The starting design is a 76-residue helical minibinder against an RNase H family protein from Mycoplasmopsis pullorum.

Target: MNKDEINKNIESRIANLKDGEVIAFIDGSSKLIDKSRSIYAYGLILKTNKEQNTFSEVFDDSLTIYRNVAGEIRAAVQAIAWAIKNNKRKLILFFDYIGIQKWITKEWDAKNALTKSYVKEVTRILNLIDIEFIHVKSHSGIKYHNQADKLAKKALQKHILEHAR

Starting design: RRPRLDLRELFDYLRSAIERGEDGLLWFFARQFDDEEEYADFMLRLFRASGYELSDEDAEEVKGMLREIFRAKKAQ

This is the structural model for those sequences.
């Protein structure tokens, strides 16, 4: 399936969203800010049948060692939290890093601080929402995934400029 | 098999969030509220809906910790 067909199918899916459904596109990014230290961020686009919301946030904590994966996990958690807060029964999550799904389904063992936290937090609320995981392959050209990537990168750029002074 | 939800685990989770100040689910929910009591009430309902059995006394202690989390997040 080529890029245009994939994006057409996604637009059709968005057009047919029900009141209790939300689609999320997530991506994480990281940037080295000196020789041994990086920061990370996420971009998140949420689409319902009535509106679009975007989120981005930058982090400089101990999880920065996990780079862009930490960002993507943060976005996944934020998407789930938003969906539950806004009374959505179903979240359709487009994600790049396969661990987003495999740790939740228990196909992979969560062994580090980042992944243990992800599983621990999400497991508490999984019974409150149905999540459909849609893996986005690298270089597929998905429009909204590219936009989520740009949100993360813009957040990093802004943060670096603000703290360079 | 789904493990039973342990009240001690919930208290430890909330205390850890207060002590470490790490961003996560509790803080992502907090950013969606302007009012501390709305946040605490919502989170309590969420925990009960997910399966935690809380007495009125335990619920008040949980809400106390949720208020601390909310204040810490909004002070950032």
């Amino acid at each position: 399936m080529n890029k245009d067909e994939i994006n057409k199918n996604i637009e059709s899916r968005i057009a047919n969203l029900k009141d209790g459904e939300v689609i999320a596109f997530i991506d994480g990014s990281s940037k080295l800010i000196d020789k041994s230290r990086s920061i990370y961020a996420y971009g998140l686009i949420l689409k319902t049948n009535k509106e679009q919301n975007t989120f981005s946030e930058v982090f400089d904590d101990s999880l920065t060692i996990y780079r862009n994966v930490a960002g993507e996990i943060r976005a996944a958690v934020q998407a789930i939290a938003w969906a539950i807060k806004n009374n959505k029964r179903k979240l359709i999550l487009f994600f790049d890093y396969i661990g987003i799904q495999k740790w939740i389904t228990k196909e992979w063992d969560a062994k580090n601080a980042l992944t243990k936290s992800y599983v621990k937090e999400v497991t508490r609320i999984l019974n409150l929402i149905d999540i459909e995981f849609i893996h986005v392959k690298s270089h597929s050209g998905i429009k909204y995934h590219n936009q989520a990537d740009k949100l993360a990168k813009k957040a990093l750029q802004k943060h670096i400029l603000e703290h360079a002074r | 098999r789904r493990p039973r939800l342990d009240l001690r685990e919930l208290f430890d989770y909330l205390r850890s969030a207060i002590e470490r100040g790490e961003d996560g689910l509790l803080w992502f929910f907090a950013r969606q509220f302007d009012d501390e009591e709305e946040y605490a009430d919502f989170m309590l309902r969420l925990f009960r809906a997910s399966g935690y059995e809380l007495s009125d006394e335990d619920a008040e202690e949980v809400k106390g910790m949720l208020r601390e989390i909310f204040r810490a997040k909004k002070a950032q």

Binder helix 2 lays L25, F28 and F29 across a largely helical target surface that includes V77, A81 and I125. Binder E9, Y13 and Y52 make polar contacts with target E121 and R124, while R31 pairs with target E57. Every structure and outcome here is computed rather than measured.

## Mutant 1: Y13F/Y52F

If the binder takes on Y13F/Y52F, its engagement with the target is predicted to be severely impaired. The tyrosines hydrogen-bond to target E121 and R124, respectively, and phenylalanine lacks the hydroxyl to do so. The mutant cannot be placed reliably, and either loss could be responsible.

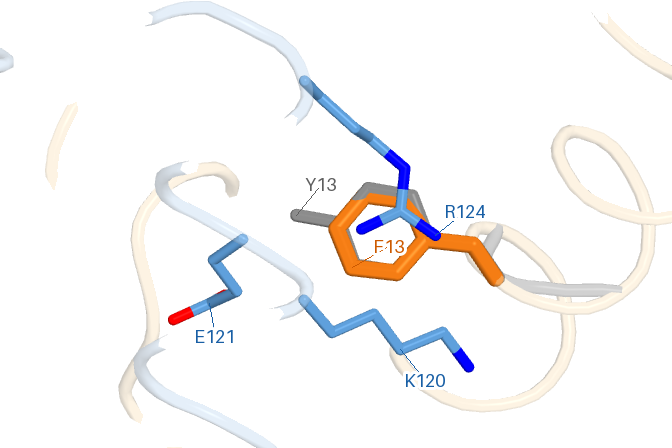
Y13F overlaid on the earlier pose near target K120, E121 and R124, with the old side chain gray, the new one orange and target residues blue. In every panel, a dashed line is a polar contact in that particular model; the text follows the consensus of the predictions, so the two can differ.

## Mutant 2: F33Q/S50T

With F33Q/S50T, the binder is expected to bind far less avidly. F33 rests against target K85, and S50 hydrogen-bonds to the backbone of target R124. Losing the ring or crowding that bond might hurt, but no dependable pose emerges to show which.

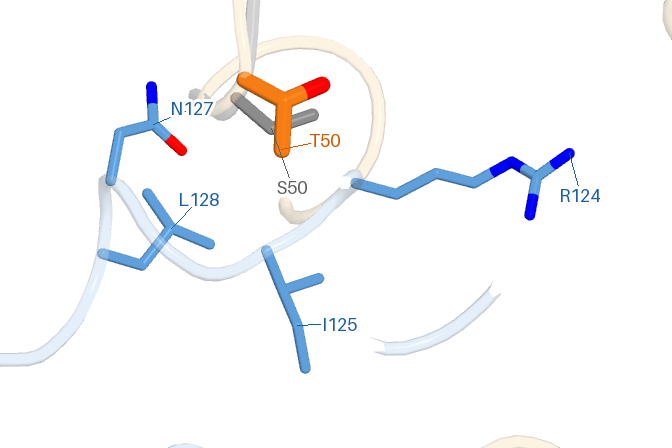
S50T overlaid on the earlier pose near target R124, I125, N127 and L128.

## Mutant 3: E9Y/F33S

E9Y/F33S sharply compromises predicted affinity. It removes both the charge that pairs with target R124 and the ring beside target K85. The binding mode is uncertain, though a second setback involving F33 hints that its ring matters.

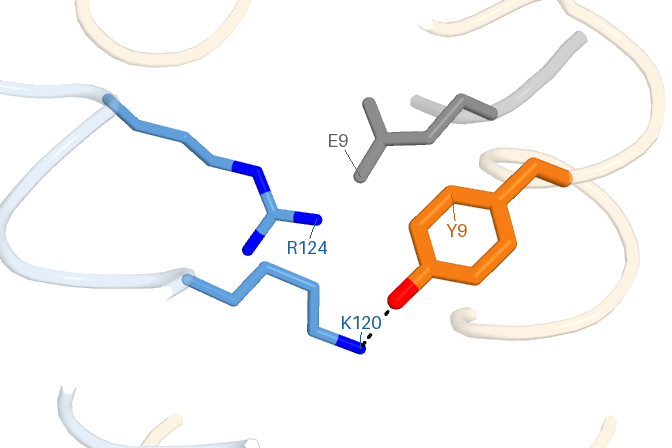
E9Y near target K120 and R124.

## Mutant 4: L25Y/K73H

Predicted binding after L25Y/K73H is weaker. Binder K73 has no steady contact, whereas L25 nestles against target V77, E121 and I125. Tyrosine may be too bulky there, but there is no trustworthy pose to confirm it.

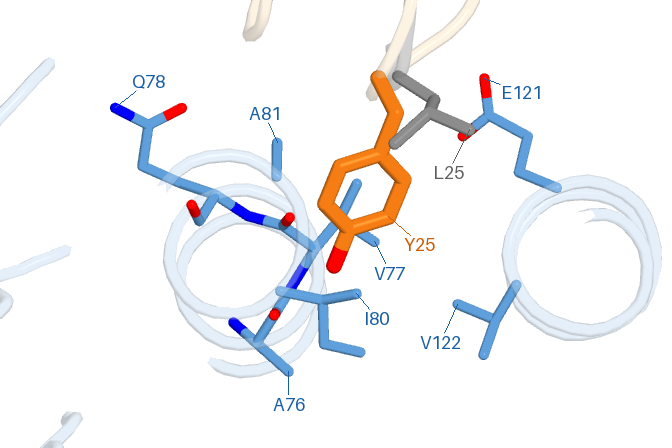
L25Y overlaid on the earlier pose near target V77, A81 and E121.

## Mutant 5: E9Q/F29Y

Against the incumbent, the computed outcome of E9Q/F29Y is strongly negative. Glutamine gives up the salt bridge to target R124, and tyrosine adds a hydroxyl where F29 meets target A81, I84 and K85. Either could be costly, and the pose is unresolved.

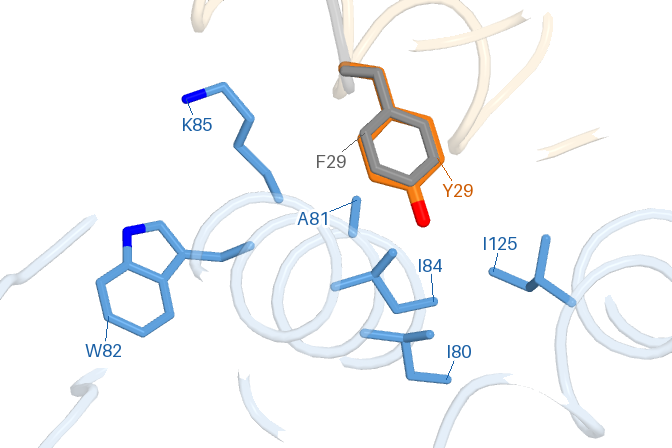
F29Y overlaid on the earlier pose near target A81, I84 and K85.

## Mutant 6: R2L/R31Y

The predicted verdict on R2L/R31Y is detrimental. Binder R2 only grazes target N127, while R31 hydrogen-bonds to target Y42 and pairs with E57. With no reliable pose, the cause stays open, and the starting design remains the incumbent.

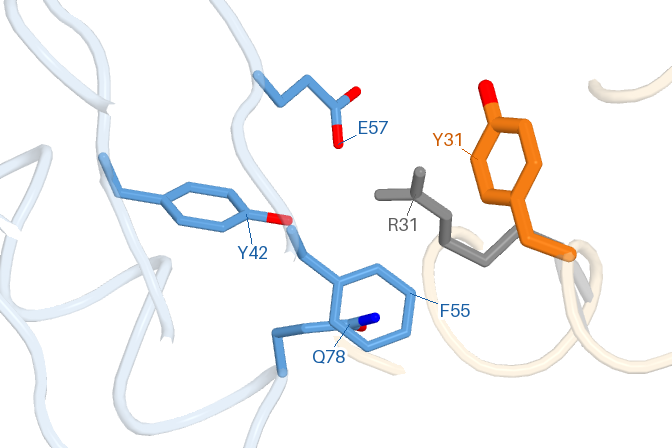
R31Y overlaid on the earlier pose near target Y42, F55, E57 and Q78.

## Mutant 7: F28H

If the binder takes on F28H, its engagement is predicted to be greatly enhanced. Phenylalanine only presses against target F59, R74, V77 and Q78. Histidine gives up F59, keeps the others and adds hydrogen bonds to R74 and Q78, so a polar ring seems to suit this partly polar site. Nearby, binder D23 gains a salt bridge to target R74, though binder Q32 loses its bond to target N86. F28H is carried forward.

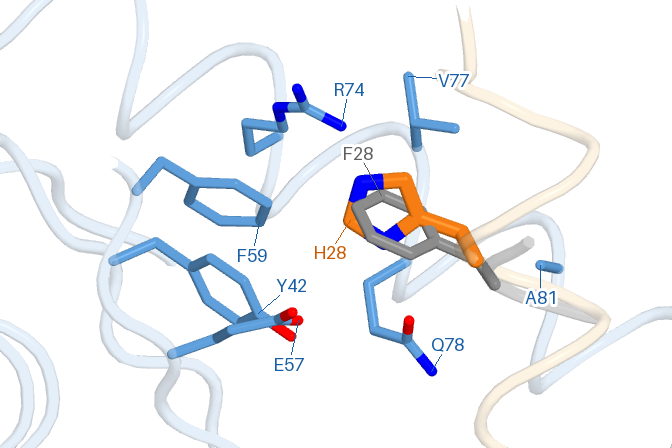
F28H among target F59, R74, V77 and Q78.

## Mutant 8: G24L/S50I

With G24L/S50I, the binder is predicted to bind more avidly. Glycine hardly reaches the target, but leucine fills the space by target R74, V77, S117 and Y118, and its backbone bonds to E121. I50 trades serine's bond to the target R124 backbone for nonpolar contact with I125. The added burial plausibly outweighs lost polar contacts, including the new D23 salt bridge. Neither mutation can be credited alone, and both join the incumbent.

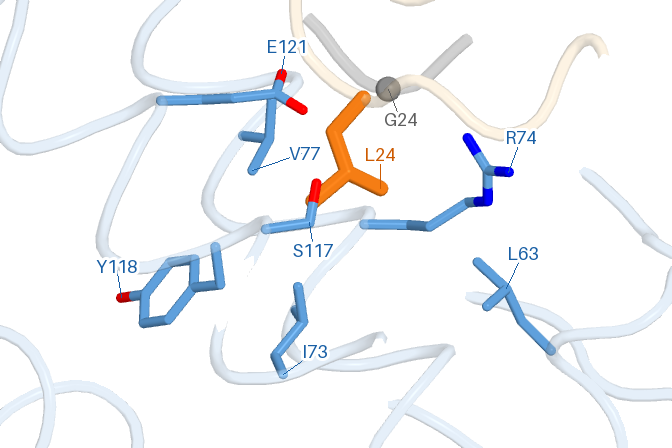
G24L beside target R74, V77, S117, Y118 and E121.

## Mutant 9: Y13R/R31A

Y13R/R31A largely spares predicted affinity. R13 replaces the hydrogen bond to target E121 with a salt bridge, but sits near the like charge of target R124. A31 forfeits the salt bridge to target E57, while binder W27 picks up a hydrogen bond there. Gains and losses may cancel, and the incumbent stays.

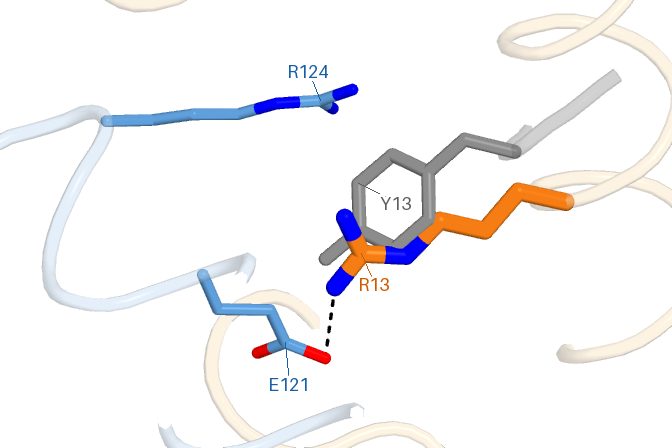
Y13R beside target E121 and R124.

## Mutant 10: L24F

Predicted binding after L24F is about the same. The ring keeps leucine's contacts and extends to target L63, I73 and L114, while binder L25 loses touch with target V77. The site appears to have room for more bulk without rewarding it, and L24 is retained.

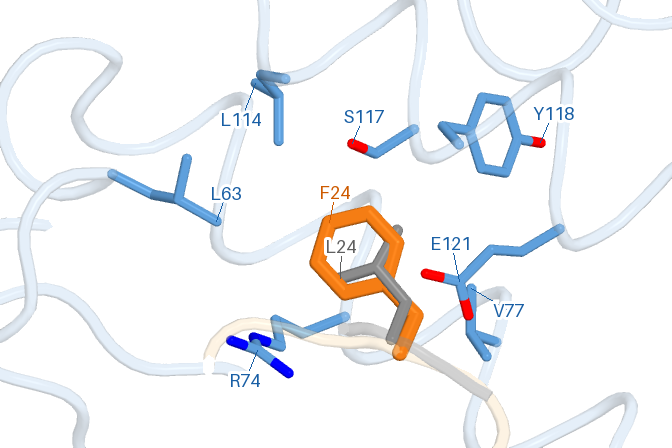
L24F among target L63, V77, L114 and Y118.

## Mutant 11: Y13I/L24W

Compared with the incumbent, Y13I/L24W computes as strongly negative for binding. I13 loses contact with target E121 and touches R124 instead. W24 reaches the same residues as phenylalanine did, but lacks the backbone bond to E121. Loosening the hold on that glutamate from both positions is a plausible cause.

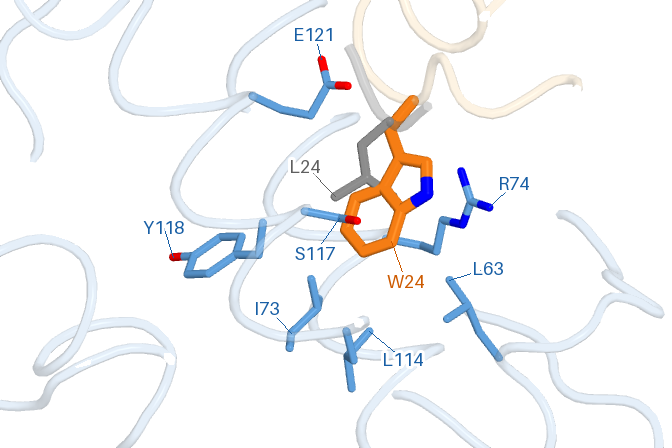
L24W among target L63, I73, L114, Y118 and E121.

## Mutant 12: L25V/Q32L

L25V/Q32L is predicted to be beneficial. L32 keeps glutamine's contacts with target W82 and K85 and adds F55 and A81, a mostly nonpolar patch that should suit leucine. The smaller V25 lets go of target V77 but retains I125 and the backbone bond to E121. Binder H28 also gains a backbone bond to target Q78. Their separate contributions are unknown, and both mutations are carried forward.

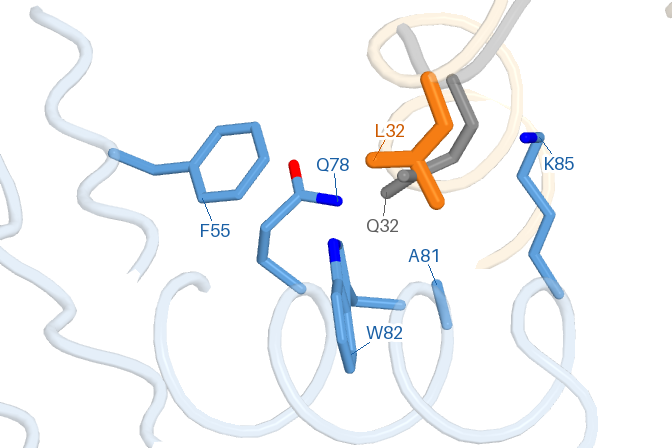
Q32L among target F55, A81, W82 and K85.

## Mutant 13: R2M/D23S

If the binder takes on R2M/D23S, its engagement is expected to be preserved. M2 merely brushes target N127. S23 removes a negative charge near target E121 and bonds through its backbone to target R74, but binder W27 loses its contacts with target E57 and F59. These changes may offset each other, and neither mutation is kept.

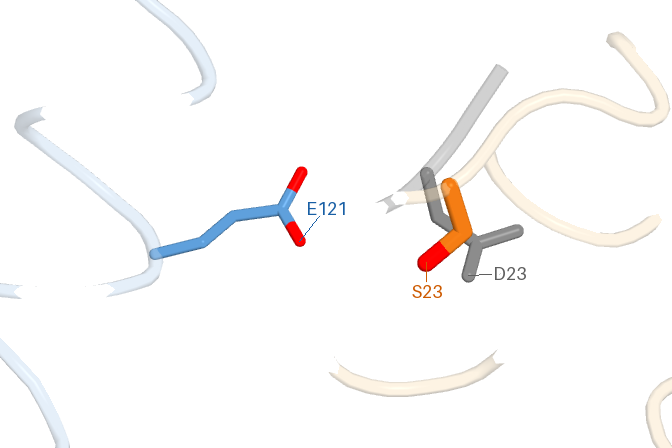
D23S near target E121.

## Mutant 14: L26H/F33Y

With L26H/F33Y, the binder is predicted to bind less avidly. Position 26 still only skims target E121, and Y33 leans on target K85 as phenylalanine did, so the direct contacts explain little. The cost may be indirect, since binder Y13, W27 and H28 lose hydrogen bonds to target E121, E57 and Q78, respectively. The incumbent stays.

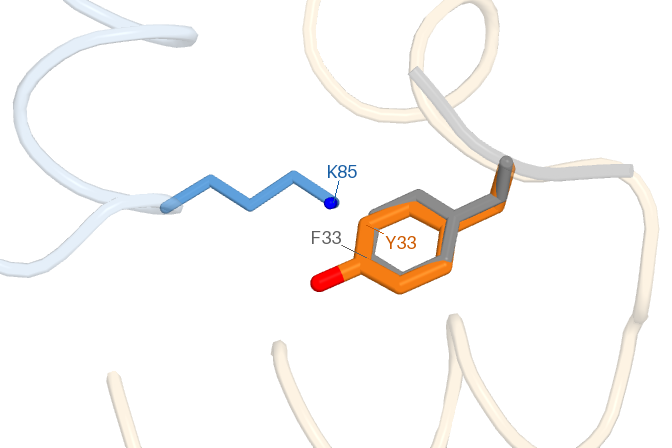
F33Y beside target K85.

## Mutant 15: L24K

The L24K mutation severely compromises predicted affinity and leaves no credible pose. Leucine sits against target V77 and Y118, next to R74. Lysine would probably bury a positive charge beside that arginine, a cost that nearby target E121 apparently cannot offset.

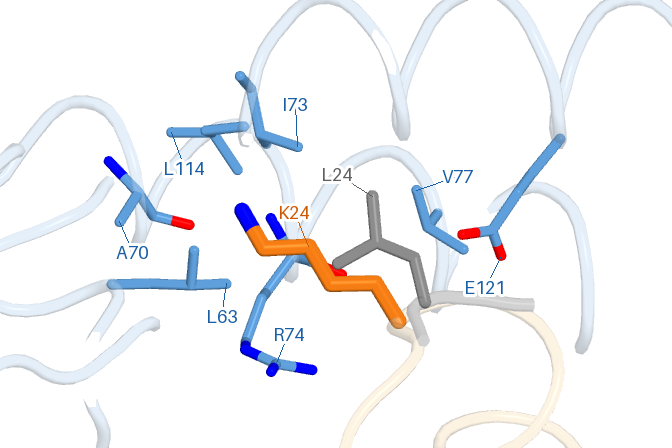
L24K overlaid on the earlier pose near target L63, R74, V77 and E121.

## Final design

The best design is mutant 12, which carries G24L/L25V/F28H/Q32L/S50I. It has a confidently modelled interface and is predicted to bind far better than the start.

Final design: RRPRLDLRELFDYLRSAIERGEDLVLWHFARLFDDEEEYADFMLRLFRAIGYELSDEDAEEVKGMLREIFRAKKAQ

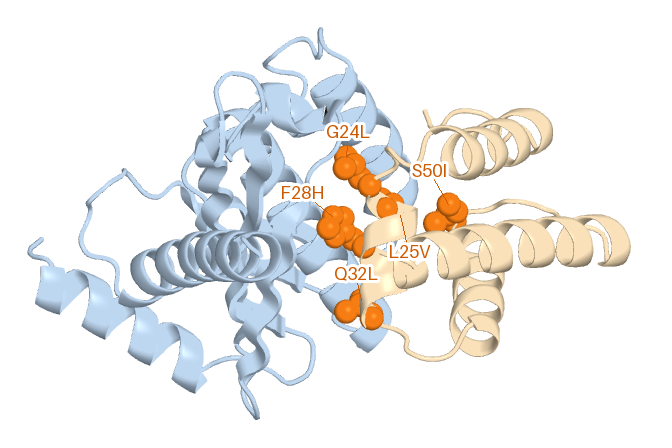
The whole final complex, with the target pale blue, the binder pale orange and side chains that differ from the start as orange spheres.

## What the target wants

The predictions favor an interface carried by binder helix 2. The clearest preference is histidine at 28, a ring that touches target V77 while hydrogen-bonding to R74 and Q78. Position 24 suits leucine or phenylalanine against target V77 and Y118. On evidence from paired mutations, the predictions also favor valine at 25, leucine at 32 against target F55 and W82, and isoleucine at 50 against target I125 and L128.

Target E121 appears to want polar partners, namely the binder backbone at 24 and 25 and tyrosine or arginine at 13. Binder E9, F29, F33 and Y52 are safest left alone, since every mutant altering them fares worse, though always alongside another mutation. The predictions argue against lysine at 24 and, less certainly, against tryptophan at 24, tyrosine at 25 and a nonpolar side chain at 13.